The target is a bacterial GIY-YIG domain-containing protein.

Target sequence: MKSFYAYIMASKRNGTLYVGSTSDLIKRVWEHKNKVIPGFSARYNVHILVYYEVHETYIEAARREKRFKNWCRQWKLNLIEELNPEWRDLYEEICS

Starting nanobody, numbered sequentially rather than by an antibody scheme: EVQLVESGGGLVQAGGSLRLSCVASGIDLSILAMAWYRQPPGNERDWVATISDKIADYADSVKGRFTVSRDNAKNTLYLQMNSLEPEDTATYYCWDLLRGIWGQGTLVTVSS

The two are predicted to dock like this:
């Protein structure tokens, strides 16, 4: 079955945040970590996967990405602190 | 085993109210982001609302009419639906945003 993801990357605990959506979370996070995509995440070293969500369709993941981008920073921080209070890099867990 | 079971659906006249429940077993709702979705007859599932501990967020079509909440003591997610309209007719599902798990759904029919 194919899953789609909305996710949040960070530079460090309480650092710069990046929001995205993708059909291939492992590949997309790898691309961020290796700065393959020029732009905001490469410039600010946004390399830690701190949050992700599973969606059944591309449209729902993209819609959720839009909602996250419209949230204030504090709402994104609250979400991360509630579900990943240690700000662990979740990349290793999704690769297992 | 993780399970989500929705209930509270039924037939209601336009303008009426229903409260849906989603009871979880095998997981602790207090540490999760959860969502309500609905699937109108013959259509794809649409997002309705999302709740985490501090944030409830709603689709524009239900804002002001629907309220999502949870009771951590009962490990239950609720959707209070007021001012129901025929276009709210759908099977309503709860969804675990981390594990990608649906419940079986509960049918809401709103007659005009």
């Amino acid at each position: 079955m194919k899953s789609f993801y909305a996710y949040i990357m960070a530079s460090k605990r309480n650092g710069t945040l990046y929001v995205g959506s993708t059909s291939d979370l492992i590949k997309r996070v790898w691309e961020h970590k290796n700065k393959v995509i020029p732009g905001f995440s490469a410039r600010y070293n946004v390399h830690i996967l701190v949050y992700y969500e599973v969606h059944e369709t591309y449209i729902e993941a993209a819609r959720r990405e839009k909602r996250f981008k419209n949230w204030c920073r504090q709402w994104k921080l609250n979400l991360i602190e509630e579900l990943n209070p240690e700000w662990r890099d979740l990349y290793e867990e999704i690769c297992s | 085993e993780v399970q989500l079971v929705e209930s509270g659906g039924g037939l209601v006249q336009a303008g009426g109210s229903l409260r849906l429940s989603c009871v979880a077993s095998g997981i602790d709702l207090s540490i999760l982001a959860m969502a309500w979705y609905r699937q109108p007859p013959g259509n794809e599932r649409d997002w309705v609302a999302t709740i985490s501990d501090k944030i409830a967020d709603y689709a524009d079509s239900v804002k002001g009419r629907f309220t999502v909440s949870r009771d951590n003591a009962k490990n239950t997610l609720y959707l209070q639906m007021n001012s129901l309209e025929p276009e709210d007719t759908a099977t309503y599902y709860c969804w675990d945003l981390l594990r990608g798990i649906w419940g079986q759904g509960t049918l809401v029919t709103v007659s005009s």

All structures and binding effects described here are computed predictions, not measurements.

## Variant 1: L32V/K54G/L97D

For binding to the target, L32V/K54G/L97D is predicted to be harmful. In the parent sequence (the best design so far), CDR3 residue Leu97 rests against target Glu53 and forms a backbone hydrogen bond with target Val54, while binder Leu32 and Lys54 only graze the surface. The variant cannot be placed reliably. A carboxylate beside Glu53 may be repelled, although the three substitutions are not tested separately.

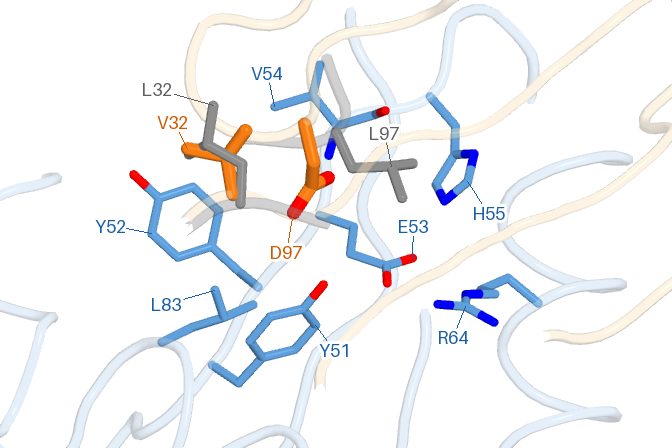
L97D and L32V overlaid on the parent pose near target Glu53, Val54 and Leu83, with old side chains gray, new ones orange and target residues blue. In every panel, a dashed line is a polar contact in that particular model; only those that persist from model to model count as bonds in the text.

## Variant 2: W95Y/L98W/G100D

With W95Y/L98W/G100D in place, the target is predicted to be engaged worse than by the parent sequence. Binder Trp95 lies against target Val54 and hydrogen bonds to its backbone, whereas binder Leu98 and Gly100 are peripheral. No dependable pose emerges. Tyrosine may fail to reproduce the indole's geometry, but the added bulk or charge could also contribute.

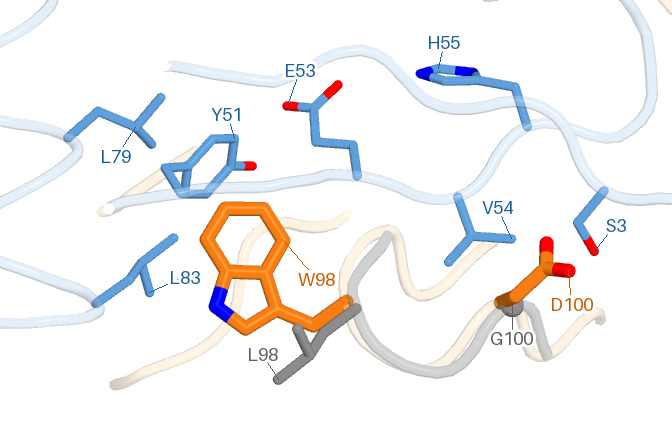
L98W and G100D overlaid on the parent pose near target Tyr51, Val54 and Leu83.

## Variant 3: S52G/L97N

S52G/L97N leaves the binder's modelled hold looser than that of the parent sequence. Binder Ser52 only brushes target Leu79, while Leu97 packs against target Glu53. The new contacts are uncertain. Asparagine offers less nonpolar surface than leucine, and glycine may make CDR2 more flexible, so either could be responsible.

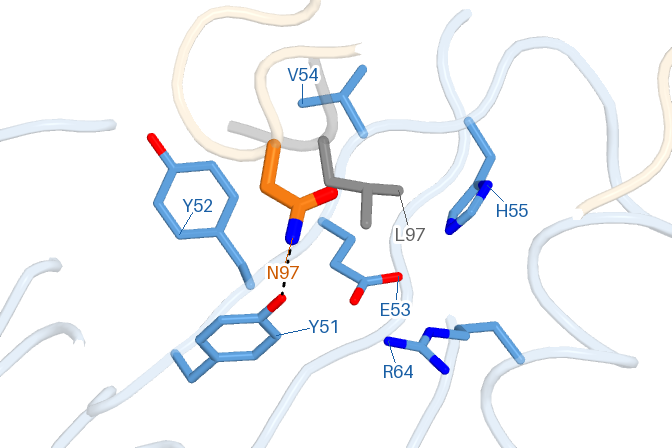
L97N beside target Glu53, Val54 and His55.

## Variant 4: L32S/L97E

The L32S/L97E variant is expected to bind less strongly than the parent sequence. Binder Leu32 has little contact with target Leu83 to lose, so suspicion falls on position 97, where glutamate would bring negative charge toward target Glu53. Without a trustworthy pose, this remains an inference.

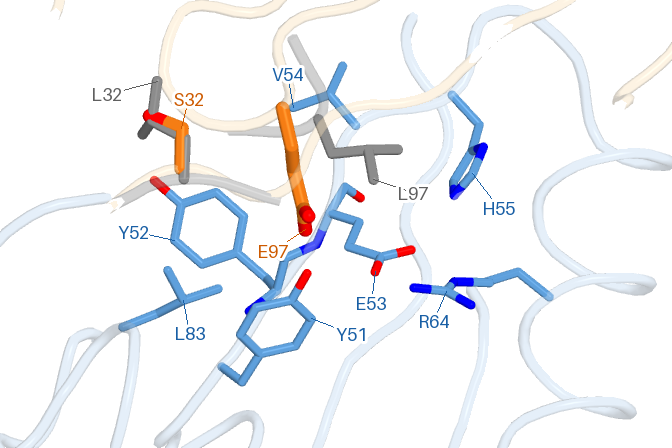
L97E and L32S overlaid on the parent pose near target Glu53, Val54 and Leu83.

## Variant 5: K54G/L97I

The K54G/L97I variant's predicted engagement with the target fades. Binder Lys54 scarcely reaches target Glu82, and isoleucine keeps position 97 hydrophobic, yet the complex is poorly defined. Branching next to the backbone might disturb the hydrogen bond to target Val54, or the glycine might loosen CDR2.

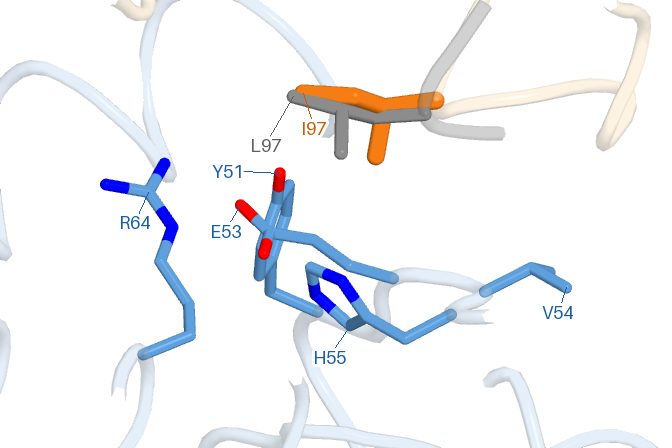
L97I overlaid on the parent pose near target Glu53, Val54 and His55.

## Variant 6: S52K/D53L/L97H

S52K/D53L/L97H is computed to harm binding. It removes binder Asp53 from beside the like-charged target Glu82, but also puts a long lysine near target Leu79 and replaces the leucine lying against target Glu53. No reliable pose shows how these changes balance. The starting nanobody remains the parent sequence.

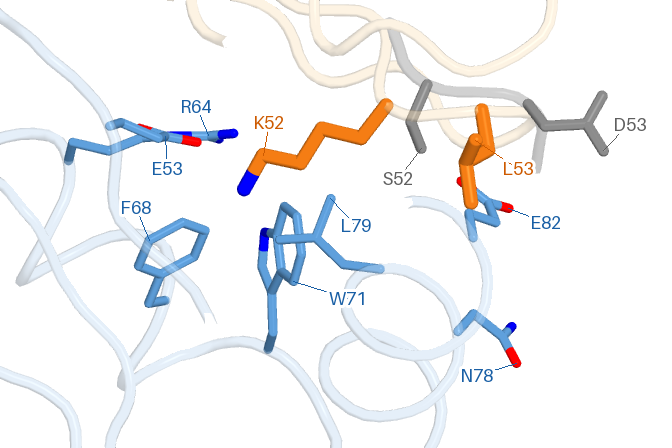
D53L and S52K overlaid on the parent pose near target Arg64, Leu79 and Glu82.

## Variant 7: D53A

With D53A in place, the target is predicted to be engaged far better than by the parent sequence. Binder Asp53 presses a negative charge against target Glu82. Alanine keeps contact with Glu82 and also packs against target Leu79.

The likely explanation is relief of repulsion, together with a methyl group that suits the neighboring leucine. Variant 6 also removes this charge, but its larger replacement or its other substitutions may mask any benefit. D53A is carried forward.

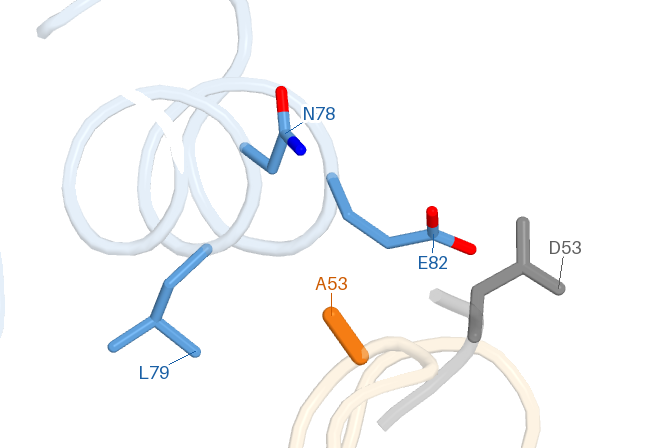
D53A beside target Asn78, Leu79 and Glu82.

## Variant 8: I31M/L32F/D57E

I31M/L32F/D57E leaves the modelled hold about as it was. Both CDR1 positions still only skim target Leu83. Binder Glu57 keeps the aspartate's salt bridges to target Arg64 and Arg67, and adds a hydrogen bond and packing with target Trp71.

Elsewhere, binder Tyr37 and Leu98 gain contacts with target Glu60 and Tyr52, respectively, while binder Trp47 loses target Arg63. The added contacts bring no clear advantage, and the parent sequence is retained.

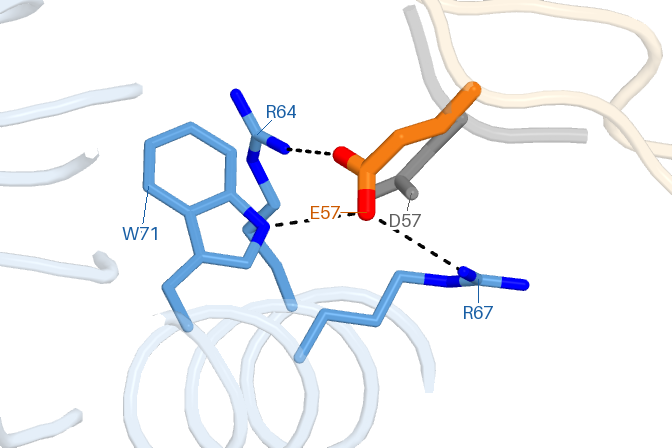
D57E beside target Arg64, Arg67 and Trp71.

## Variant 9: I31V/L97K

The I31V/L97K variant is expected to bind far less strongly than the parent sequence. Binder Ile31 is marginal to the interface, whereas the parent's Leu97 now packs against target Glu53 and His55. Lysine might seem a natural partner for Glu53, but no convincing pose results, suggesting that fit matters more here than complementary charge.

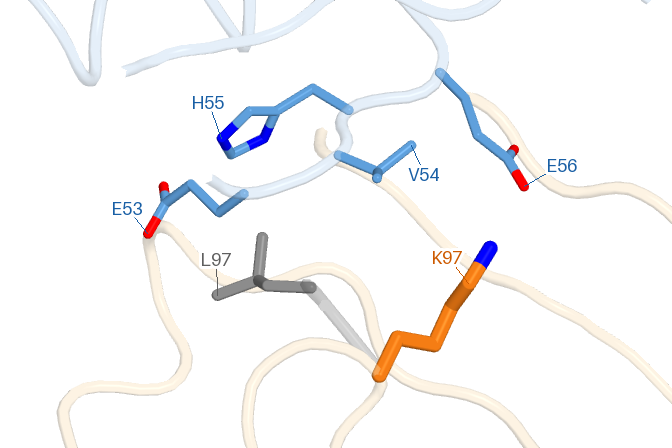
L97K beside target Glu53, Val54, His55 and Glu56.

## Variant 10: L97W

The L97W variant's predicted engagement falls sharply. Leucine's packing and its backbone bond to target Val54 give way to an uncertain placement. Because this substitution comes alone, it shows that binder position 97 is itself sensitive. Tryptophan is probably too bulky where the two backbones approach so closely.

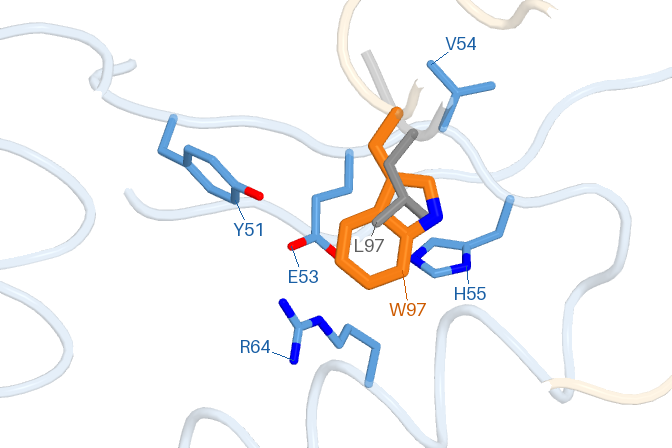
L97W beside target Tyr51, Glu53, His55 and Arg64.

## Variant 11: L32K/S52D/L98Y

For binding to the target, L32K/S52D/L98Y is predicted to be very harmful. In the parent sequence, Ser52 hydrogen bonds to target Arg64, Leu98 lies against target Tyr51, and Leu32 grazes target Leu83. The variant has no well-defined pose. New charges near hydrophobic surface or crowding at position 98 are plausible causes.

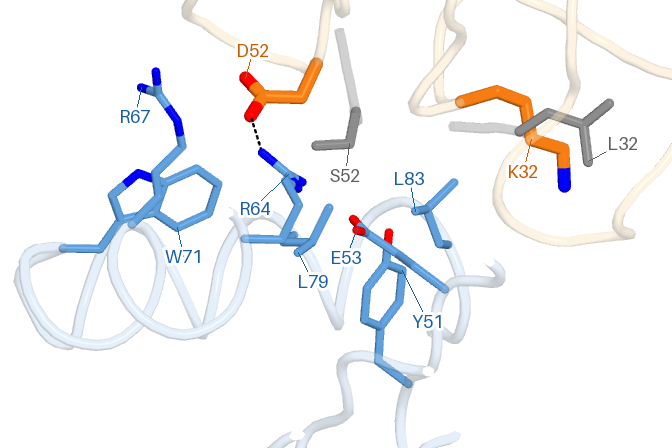
S52D and L32K near target Glu53, Arg64, Leu79 and Leu83.

## Variant 12: A33S/L98I

With A33S/L98I in place, the modelled binder engages the target better than the parent sequence does. Binder Ala33, in CDR1, hardly contacts target Tyr51, but serine's hydroxyl forms a hydrogen bond with it. Ile98 preserves leucine's packing against the same tyrosine, while binder Trp95 loses contact with target His55.

The new hydrogen bond is an attractive explanation, though isoleucine's shape may also help. Both substitutions are carried forward.

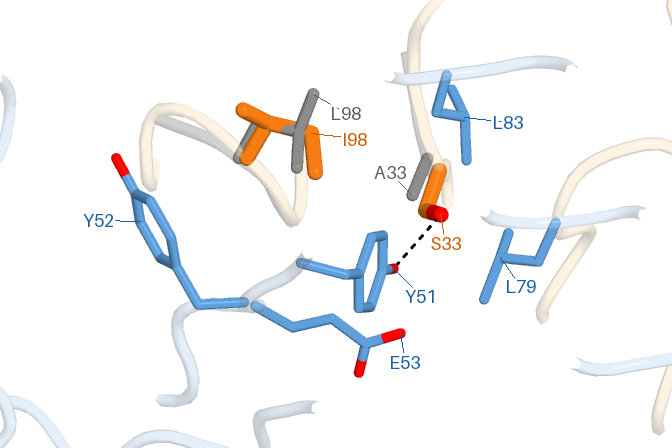
L98I and A33S near target Tyr51, Glu53 and Leu83.

## Variant 13: D57E

D57E alone leaves the predicted hold essentially unchanged. The longer side chain again reaches target Trp71 while keeping the salt bridges to target Arg64 and Arg67, and binder Trp47 shifts from target Arg63 to Arg67. Either acid appears to satisfy the arginine pair. The parent sequence keeps Asp57.

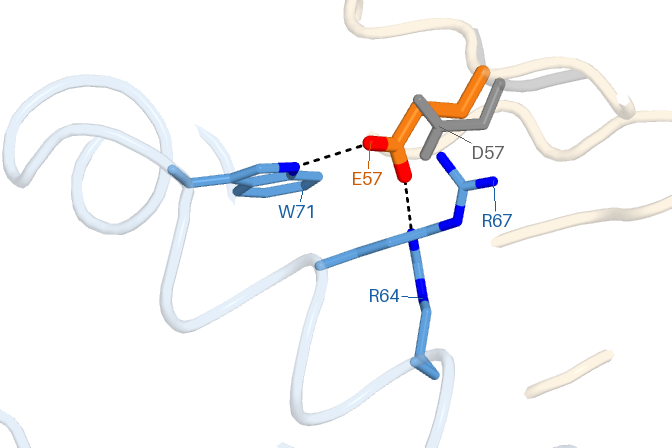
D57E with target Arg64, Arg67 and Trp71.

## Variant 14: L32V/I55V/D57E

The L32V/I55V/D57E variant is expected to bind more strongly than the parent sequence. Although smaller than leucine, Val32 turns a glancing contact into packing against target Glu82 and Leu83. Val55 retains isoleucine's contacts with target Trp71 and Trp75, and Glu57 keeps the salt bridges while hydrogen bonding to Trp71.

Binder Ser52 also settles against target Trp71 and Leu79, and binder framework residue Arg70 forms a salt bridge with Glu82. The smaller side chains may let the surfaces sit closer. Since D57E alone is neutral, the gain seems to need one or both valines. All three substitutions are carried forward.

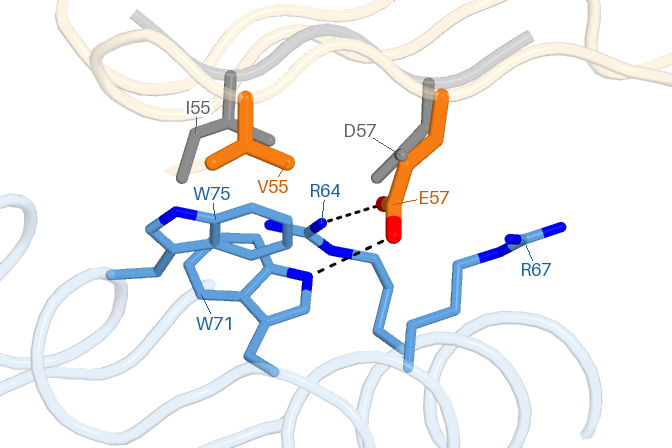
D57E and I55V near target Arg64, Arg67, Trp71 and Trp75.

## Variant 15: S52M/E57W/Y58Q

The S52M/E57W/Y58Q variant's computed engagement weakens greatly. Methionine lacks the hydroxyl that binder Ser52 offers target Arg64, and tryptophan cannot replace Glu57's salt bridges. Binder Tyr58 has only slight contact with target Arg67. The pose is unresolved, but leaving the arginines without their partners is a likely cause.

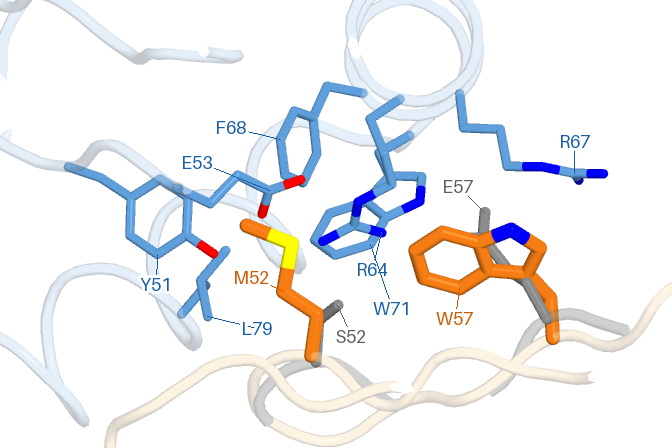
E57W and S52M overlaid on the parent pose near target Arg64, Arg67 and Trp71.

## Variant 16: E57L

E57L is predicted to be severely harmful to binding. Leucine can form neither the salt bridges to target Arg64 and Arg67 nor the hydrogen bond to target Trp71, and the binder is no longer placed reliably. Given that aspartate and glutamate perform alike, negative charge is probably the feature that matters at binder position 57.

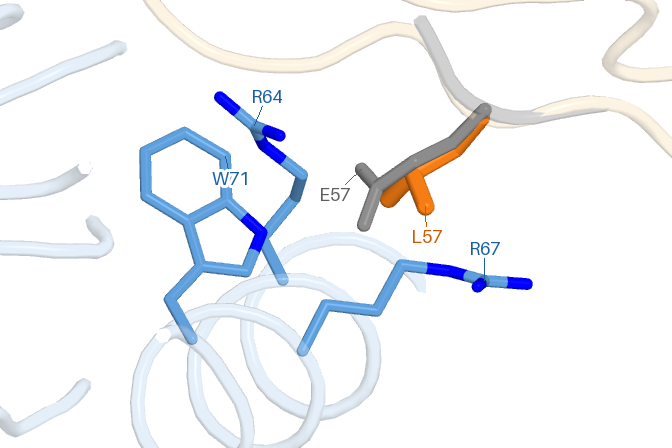
E57L overlaid on the parent pose near target Arg64, Arg67 and Trp71.

## Variant 17: V32G/L97Y/I98V

With V32G/L97Y/I98V in place, the target is predicted to be engaged far worse than by the parent sequence. Binder Tyr97 keeps the contacts with target Glu53 and Val54 and adds His55. However, Gly32 and Val98 give up most of the packing against target Tyr51, Glu82 and Leu83.

Binder Ser52 also loses target Leu79, and Trp95 loses target Glu56. New hydrogen bonds from binder Ser33 to target Glu53 and Arg64 apparently cannot offset the poorer packing.

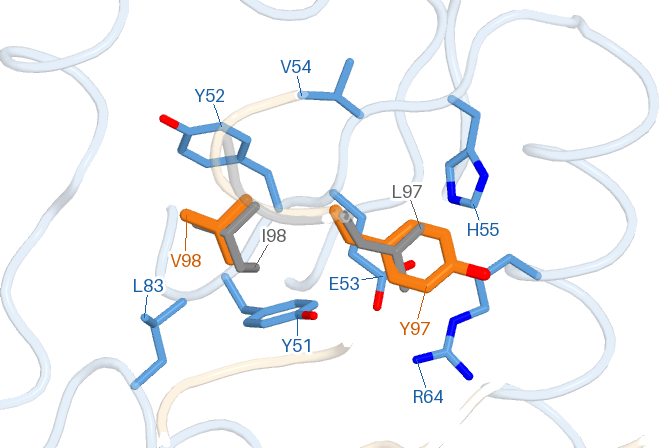
L97Y and I98V near target Tyr51, Glu53, His55 and Leu83.

## Variant 18: T50E/E57Q/L97V

T50E/E57Q/L97V leaves the modelled hold much looser than that of the parent sequence. Glutamine removes the charge facing target Arg64 and Arg67, and valine shortens the side chain against target Glu53. An acid replacing binder Thr50, at the fringe of Arg64, does not rescue the combination. With no credible pose, the causes cannot be separated.

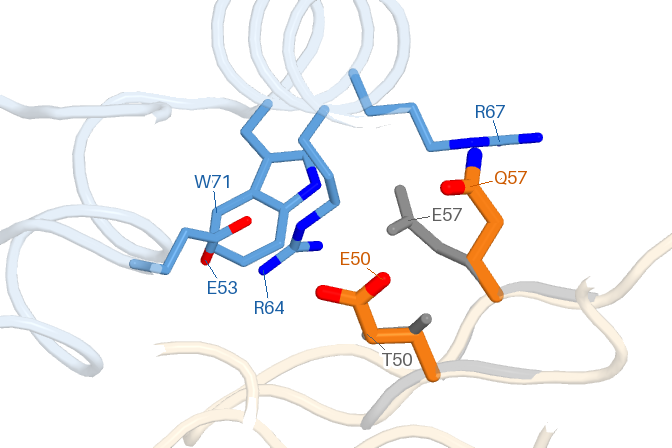
E57Q and T50E overlaid on the parent pose near target Glu53, Arg64 and Arg67.

## Variant 19: V55E/W95V

The V55E/W95V variant is expected to bind far less strongly than the parent sequence. Binder Glu55 still lies against target Trp71 and Trp75 and gains a salt bridge to target Arg67, while binder Arg45 gains one to target Glu56.

Val95, however, makes no lasting contact, forfeiting tryptophan's hydrogen bond to target Val54 and its packing there and at Glu56. Binder Val32 and Ser52 lose packing too. These losses seem to outweigh the new salt bridges, and neither substitution is kept.

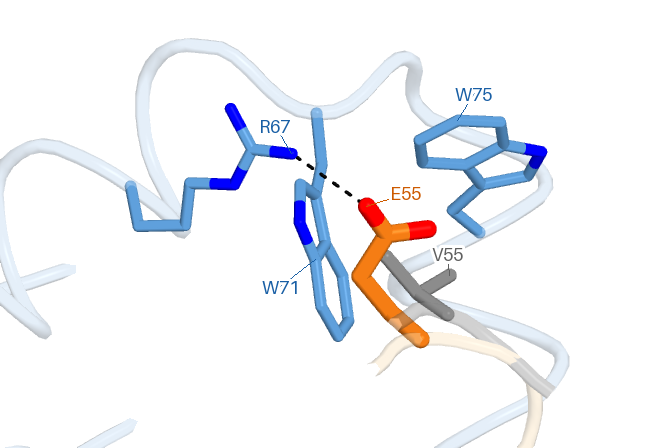
V55E beside target Arg67, Trp71 and Trp75.

## The resulting design

Variant 14 is the best overall. It carries L32V/A33S/D53A/I55V/D57E/L98I, has a confidently modelled interface, and is predicted to bind far better than the starting nanobody.

Final sequence: EVQLVESGGGLVQAGGSLRLSCVASGIDLSIVSMAWYRQPPGNERDWVATISAKVAEYADSVKGRFTVSRDNAKNTLYLQMNSLEPEDTATYYCWDLIRGIWGQGTLVTVSS

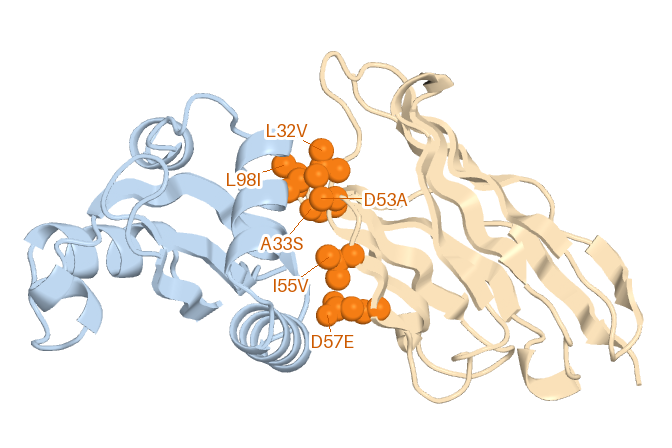
The final complex, with the target pale blue, the binder pale orange and side chains that differ from the start as orange spheres.

## What the predictions favor

In CDR3, the predictions favor Trp95 and Leu97 against the target strand spanning Glu53 to His55, both hydrogen bonded to the backbone of Val54. Every variant replacing either fares worse, although only L97W is tested alone.

In CDR2, they favor a small, uncharged alanine at position 53 beside target Leu79 and Glu82, and either acid at position 57 for target Arg64 and Arg67. Binder Ser52 supplies a compact hydrogen-bonding partner for Arg64, and a branched hydrophobic residue at 55 suits target Trp71 and Trp75.

Binder Val32, Ser33 and Ile98, each supported only in combination, cover target Tyr51, Glu82 and Leu83. The framework contributes too, with Tyr37 and Trp102 hydrogen bonding to target Glu60 and Glu56, and Arg70 and Asn72 meeting target Glu82.

The predictions argue against an acid at binder position 53, a neutral residue at 57, a change of size or shape at 97, and trading close packing for extra polar contacts.